# Designing a nanobody against an SRPBCC domain-containing protein

How can a nanobody grip a surface that mixes greasy side chains with polar groups and exposed backbone? Covering nonpolar atoms is favorable, but a polar group stripped of water needs a new partner. The target posing this problem is an SRPBCC domain-containing protein from Paenibacillaceae. All structures and binding outcomes here are computed, with no affinity measurements behind them.

Target sequence: MDVGQQYITSEGVSGEIRVVNQYQNIRLTWKNENWVKSSTLQIRTISNGSDKTTLSFHQENLPDINVREEMKMRWEETLNSLRTFI

Starting nanobody: QVQLVQSGGGLVQAGGSLRLSCAASVRIDTLHFLGWYRQAPGKQRELVADILFNVLEIYADSGKGRFTISRDNAKNTVYLQMNRLKPEDTAVYYCHAGVFGRRELDAWGQGTQVTVSS

A model of the two together, with the target as the first chain:
């Protein structure tokens, strides 16, 4: 991904890549078609000590608390769907 | 290290279709990034489509409605279906895979030429 690259999801979400640090984080804008303003999504790595690394999804500037809860659930499901190496 | 082997591509007339394939040496459902980029002569490499975190499909505006990314986990293969091709789609296409925090798992395919004649 490159800074300034615009994207659209299959669901019609649009946005732009704002920050790319391959080992630490990606920040992007995230806007559903019917929203007035874009939100900001940051995905970053968190070290848990030893060799383990986890992901954190943080999203700001969401329209309301109901959307905030919906997006939180979506990112939690995303994290749960990722398989770990054995 | 992750190895990515691409297939597909070639010469096609405008309006035609191609499907690109990229086979990975690891389980693709463990990858944080898995997608396609392209580079035309004299231009920077740009995103075409990506499956983020095994669930989020994103597309560049240039291919919206024409390109579809998909995967087959059993074959460890990602696909790019390109329809209604235009001469502006002429480029070398690269598959890319990676995992946050694991630089050794970041890999690029060898590239495949797509040429769209008018």
């Amino acid at each position: 991904m490159d800074v300034g690259q615009q994207y659209i999801t299959s669901e019609g979400v649009s946005g732009e890549i704002r920050v790319v640090n391959q080992y630490q984080n990606i920040r992007l804008t995230w806007k559903n078609e019917n929203w007035v303003k874009s939100s900001t999504l940051q995905i970053r790595t968190i070290s848990n000590g030893s060799d383990k690394t986890t992901l954190s999804f943080h999203q700001e500037n969401l329209p309301d608390i109901n959307v905030r809860e919906e997006m939180k659930m979506r990112w939690e499901e995303t994290l749960n769907s990722l398989r770990t190496f054995i | 290290q992750v190895q990515l082997v691409q297939s597909g591509g070639g010469l096609v007339q405008a309006g035609g279709s191609l499907r690109l394939s990229c086979a990975a040496s690891v389980r693709i459902d463990t990858l944080h990034f898995l997608g396609w980029y392209r580079q035309a002569p004299g231009k920077q490499r740009e995103l075409v489509a990506d499956i983020l975190f095994n669930v989020l499909e994103i597309y560049a505006d240039s291919g919206k409605g024409r390109f579809t990314i998909s995967r087959d986990n059993a074959k460890n293969t990602v696909y790019l279906q390109m329809n209604r091709l235009k001469p502006e789609d002429t480029a070398v296409y690269y598959c890319h895979a990676g995992v946050f925090g694991r630089r050794e798992l970041d890999a690029w395919g060898q590239g495949t030429q797509v040429t769209v004649s008018s």

Numbering runs sequentially along each chain, without an antibody scheme. Each variant makes one substitution in the template, the best design so far.

## L52W

The nanobody's Leu52, in CDR2, rests against the target's Met1. What happens when it becomes tryptophan?

Prediction: The variant is predicted to bind far better and becomes the template. Trp52 keeps Met1 and also reaches the target's Tyr7, Ile17 and Leu28, so its broad ring probably fills nonpolar space that leucine leaves open. New backbone hydrogen bonding between the nanobody's Asp29 and the target's Arg83 may contribute.

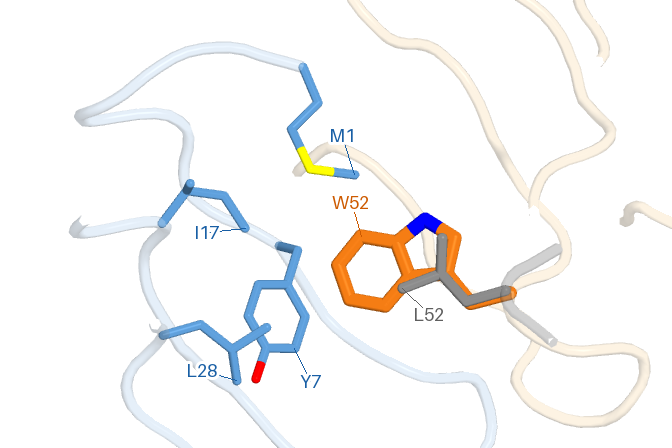
L52W beside Met1, Tyr7, Ile17 and Leu28, with the old side chain gray, the new one orange and target residues blue. Throughout, dashed lines are the polar contacts of just the one model drawn; the text goes by what most predictions agree on, which may be fewer bonds.

## F53P

Phe53, next along CDR2, nestles among the target's Ile43, Leu55, Phe57 and Leu82. How does proline fare here?

Prediction: The substitution is predicted to be very harmful. Pro53 only grazes Leu82, likely leaving this hydrophobic cluster unfilled, and proline may also distort the loop.

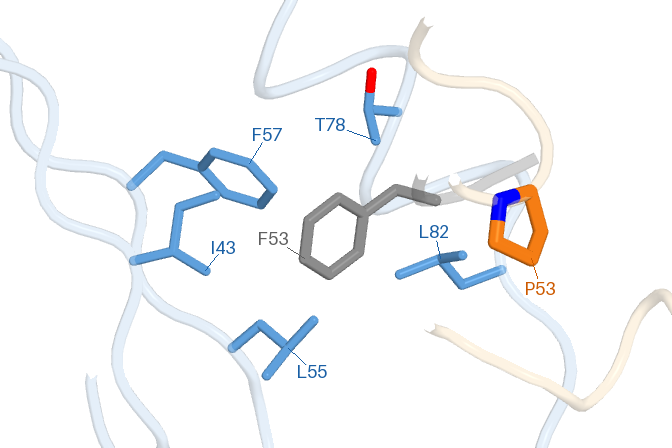
F53P with the target's Ile43, Leu55, Phe57, Thr78 and Leu82.

## R103Y

In CDR3, Arg103 just brushes the target's Gln22. What does tyrosine change?

Prediction: The exchange is predicted to be neutral. Tyr103 lies against the target's Tyr23, but that contact apparently adds little, and the template keeps arginine.

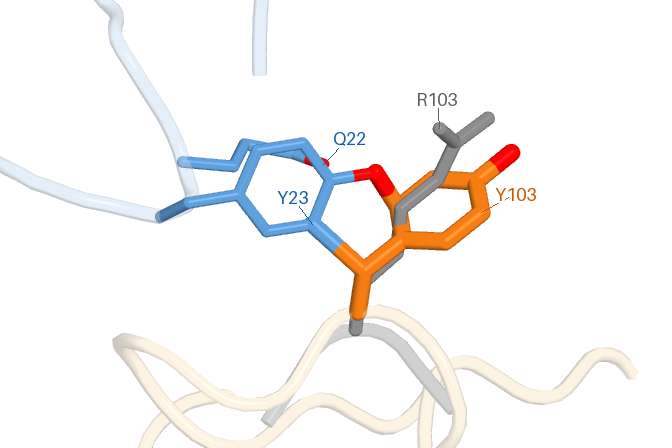
R103Y near the target's Gln22 and Tyr23.

## L105M

Leu105 of CDR3 leans on the target's Phe85. How does methionine compare?

Prediction: This substitution is predicted to be harmless, without a gain, so leucine stays. Met105 also meets Phe85, suggesting that either nonpolar chain serves.

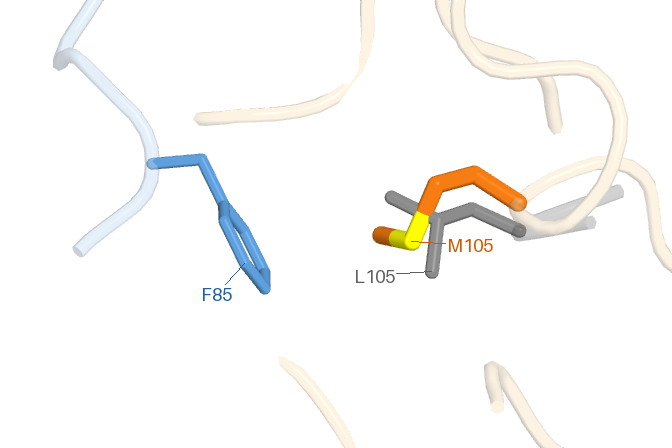
L105M beside the target's Phe85.

## Y59D

The nanobody's Tyr59 forms a backbone-to-backbone hydrogen bond with the target's Ile8 and touches Ser10. What follows from placing aspartate here?

Prediction: The variant is predicted to bind far worse, and no reliable pose emerges. Aspartate has the same backbone atoms, so the cause may be the missing ring or the added charge beside the target's strand.

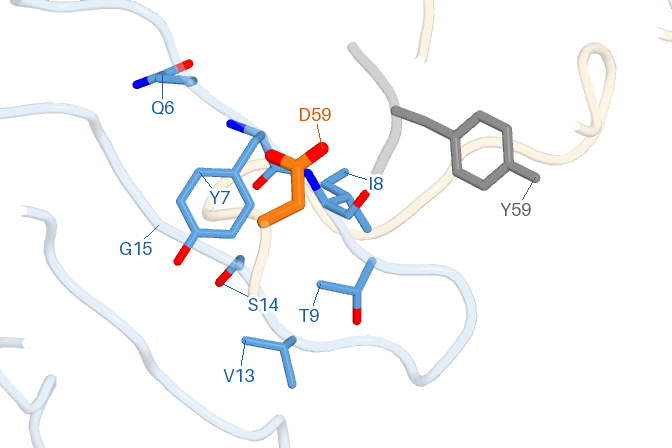
Y59D laid onto the template's pose, near the target's Gln6 through Thr9 and Val13 through Gly15.

## F53N

What if the nanobody's Phe53, surrounded by the target's Ile43, Leu55, Phe57 and Leu82, becomes asparagine?

Prediction: The change is predicted to diminish binding sharply. Asn53 touches Leu82 and Phe85 but loses the other three partners. A short, polar amide seems a poor match for hydrocarbon surroundings.

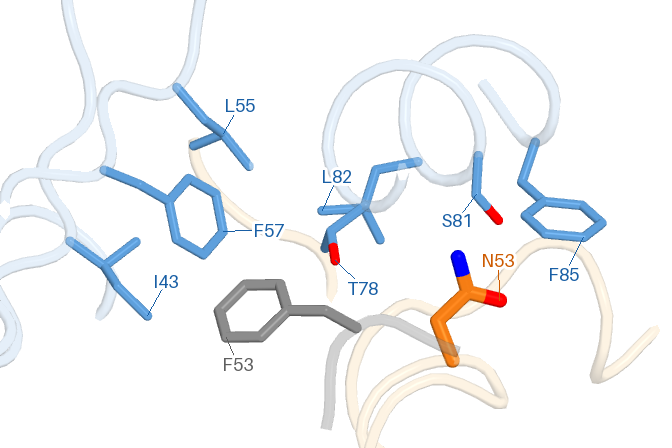
F53N with target residues including Ile43, Leu55, Phe57, Leu82 and Phe85.

## F53Y

Tyrosine adds a hydroxyl to the ring that Phe53 holds against the same four target residues. What is its effect?

Prediction: The variant is inferior by the score, though less so than with proline or asparagine. All four contacts persist, so they do not explain the drop. Burying a hydroxyl without a partner is a plausible cost. Phe53 stays.

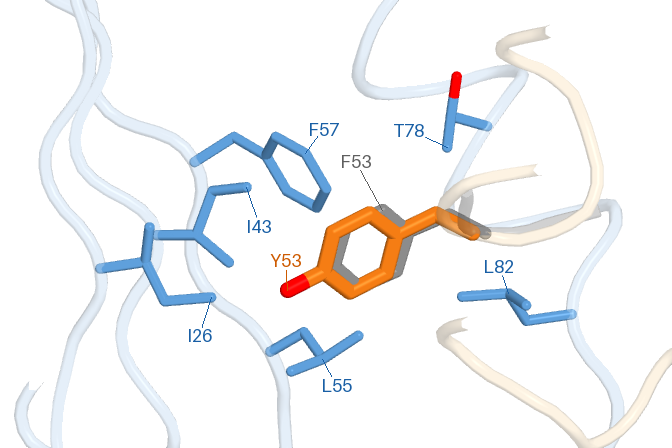
F53Y amid the target's Ile26, Ile43, Leu55, Phe57, Thr78 and Leu82.

## G101D

The backbone of Gly101, in CDR3, hydrogen-bonds to that of the target's Tyr23. How does aspartate do?

Prediction: The variant is predicted to bind about equally well and is not adopted. Asp101 trades that bond for contact with the target's Thr45 and Thr53, perhaps an even exchange.

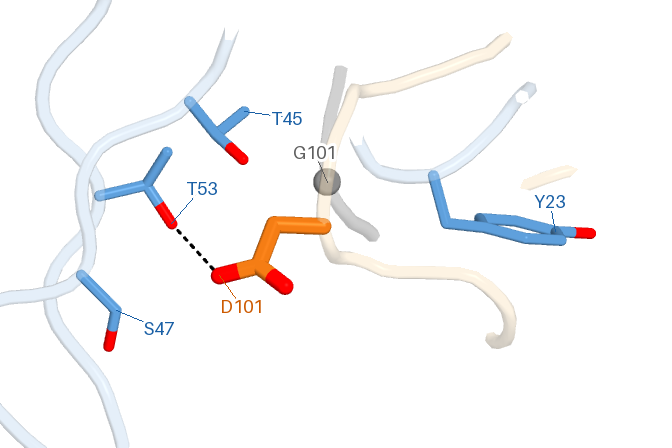
G101D near the target's Tyr23, Thr45, Ser47 and Thr53.

## L31V

Leu31 in CDR1 makes only glancing contact with the target's Leu82. What does the shorter valine do?

Prediction: It is predicted to be deleterious. Val31 skims the target's Phe85, while the nanobody's Asp29 loses its backbone bond to Arg83 and its Thr30 loses contact with that arginine. Leucine may therefore matter by shaping the loop.

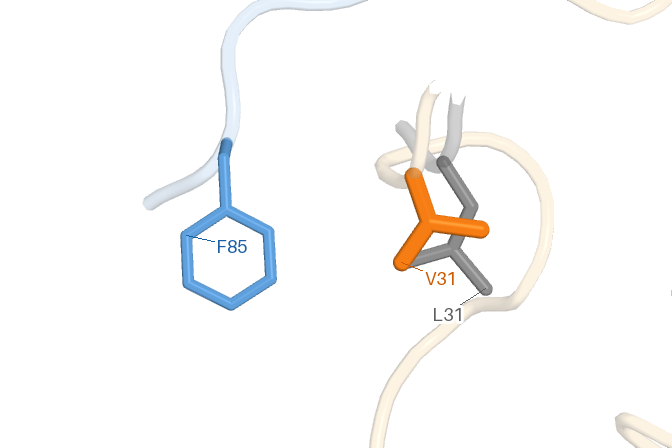
L31V near the target's Phe85.

## H96M

His96, at the base of CDR3, scarcely reaches the target's Tyr23. What comes of methionine?

Prediction: The substitution is predicted to be neutral and is left behind. Met96 has no consistent target contact, so this position seems peripheral to the interface.

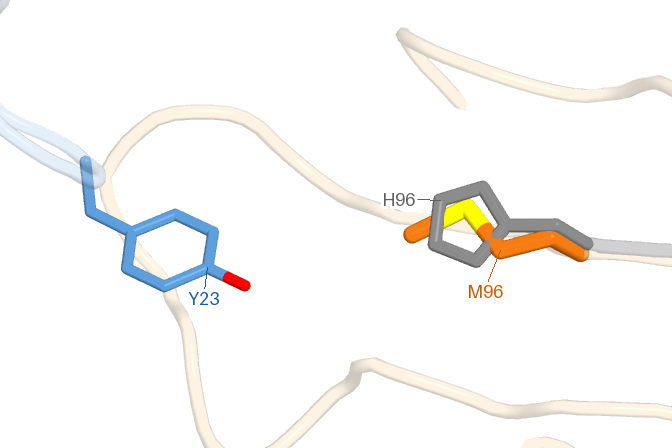
H96M near the target's Tyr23.

## L56Y

Leu56 of CDR2 sits against the target's Trp30 and Trp75. How does tyrosine compare?

Prediction: The substitution is predicted to boost binding, and this variant becomes the template. Tyr56 retains both tryptophans, adds contact with helix residues Arg74 and Thr78, and hydrogen-bonds to Thr78. A ring with a polar tip appears to suit this mixed surface.

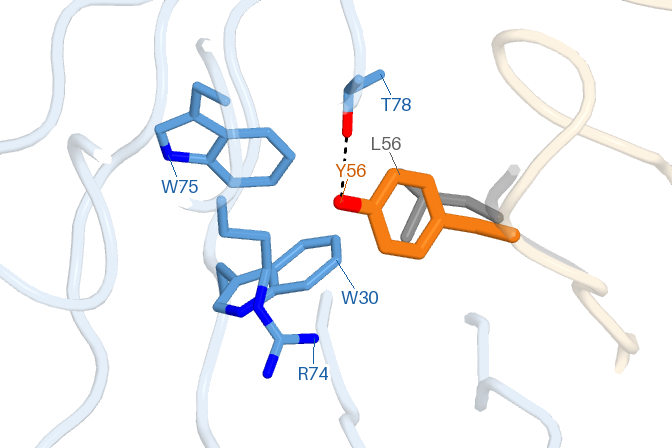
L56Y with the target's Trp30, Arg74, Trp75 and Thr78.

## I58W

The nanobody's Ile58 lies on the target's Tyr7 and Thr9. What happens with tryptophan in its place?

Prediction: The variant is predicted to bind much worse, and its placement is uncertain. The bulky ring may crowd the strand with which the flanking Glu57 and Tyr59 pair, though no dependable structure confirms this.

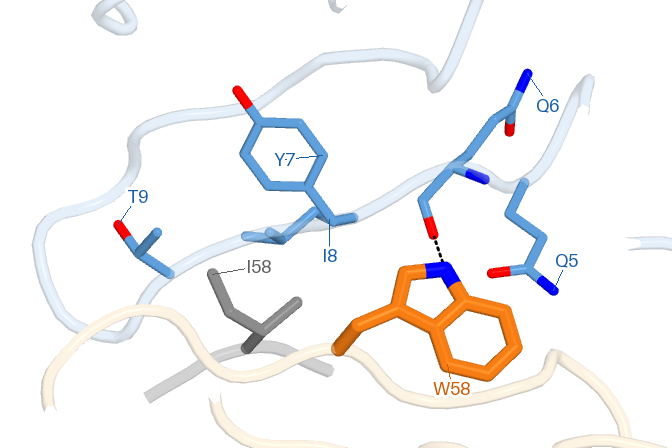
I58W beside the target's Gln5 through Thr9.

## Y56V

The template's Tyr56 contacts the target's Trp30, Arg74, Trp75 and Thr78, hydrogen-bonding to the last. How does valine fare?

Prediction: Valine is predicted to be harmful. It only brushes Thr9, Trp30, Arg74 and Trp75, and probably lacks the reach to cover them, as well as a hydroxyl for Thr78.

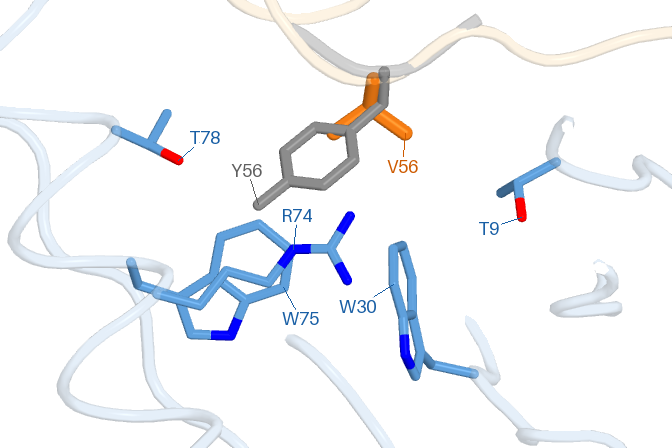
Y56V with the target's Thr9, Trp30, Arg74, Trp75 and Thr78.

## V55A

Val55 in CDR2 presses on the target's Thr78. What is the effect of trimming it to alanine?

Prediction: The variant is far inferior by the score and yields no trustworthy pose. One lost contact hardly explains so large a drop. Valine may also brace the loop carrying Trp52, Phe53 and Tyr56.

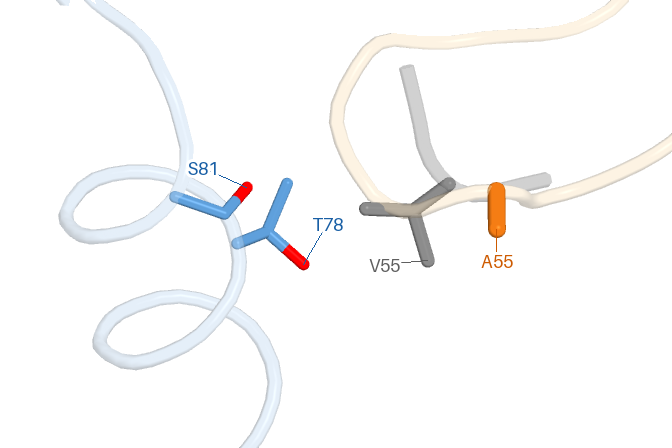
V55A laid onto the template's pose, near the target's Thr78 and Ser81.

## Y56H

What if histidine replaces the nanobody's Tyr56, which spans the target's Trp30, Arg74, Trp75 and Thr78?

Prediction: The variant is predicted to bind worse. His56 meets the first three and still hydrogen-bonds to Thr78, but no longer lies snugly against it. The bond alone seems insufficient with a smaller, more polar ring.

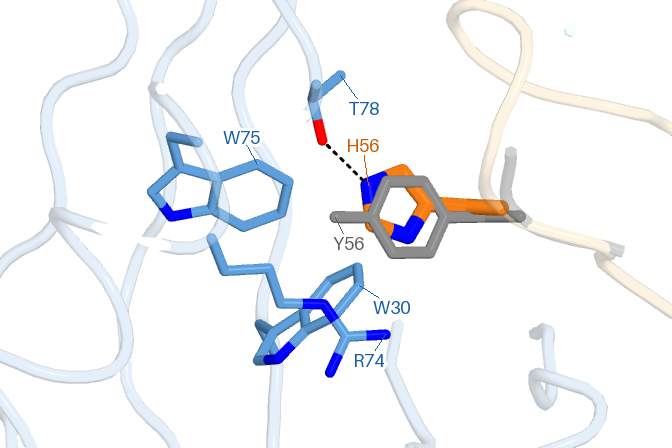
Y56H with the target's Trp30, Arg74, Trp75 and Thr78.

## Y56Q

How does glutamine perform in place of Tyr56, against those same four target residues?

Prediction: It is predicted to be strongly deleterious. Gln56 keeps only Trp30, and the nanobody's Phe53 loses contact with the target's Leu82. A flexible amide likely cannot replace the ring's broad nonpolar face.

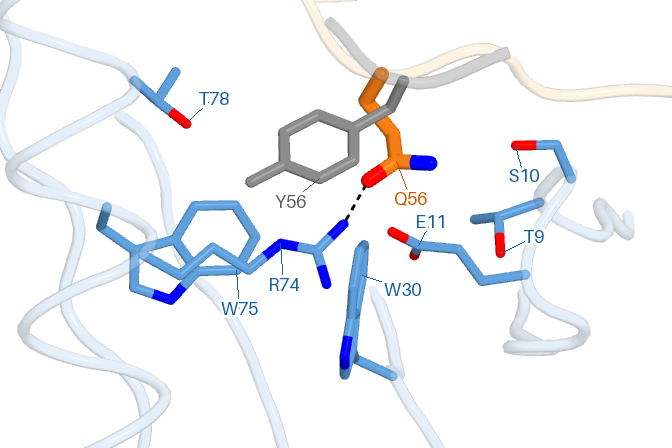
Y56Q with target residues including Trp30, Arg74, Trp75 and Thr78.

## What the target wants from a binder

The best design carries L52W and L56Y. It has a confidently modelled interface and is predicted to bind far better than the starting nanobody.

Final nanobody: QVQLVQSGGGLVQAGGSLRLSCAASVRIDTLHFLGWYRQAPGKQRELVADIWFNVYEIYADSGKGRFTISRDNAKNTVYLQMNRLKPEDTAVYYCHAGVFGRRELDAWGQGTQVTVSS

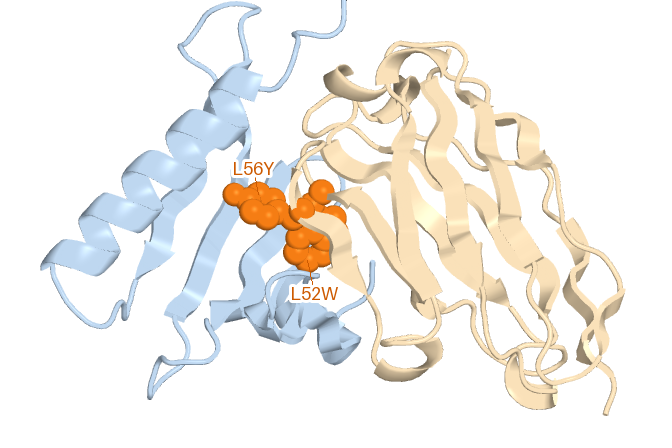
The final complex, with the target pale blue, the nanobody pale orange and the substituted side chains as orange spheres.

The predictions favor an interface anchored by aromatic side chains in CDR2. Position 52 prefers tryptophan, spanning the target's Met1, Tyr7, Ile17 and Leu28. Position 53 prefers phenylalanine, with no polar tip, among the target's Ile43, Leu55, Phe57 and Leu82. Position 56 prefers tyrosine, which both covers the target's Trp30 and Trp75 and hydrogen-bonds to Thr78.

Around these anchors, they favor keeping the nanobody's Leu31, Val55, Ile58 and Tyr59, along with the backbone pairing to the target's Ile8 and Ser10. CDR3 positions 96, 101, 103 and 105 each tolerate the one substitution tried, without benefit. The changes that the predictions advise against are smaller or more polar anchors, shorter side chains at 31 or 55, tryptophan's bulk at 58 and aspartate at 59.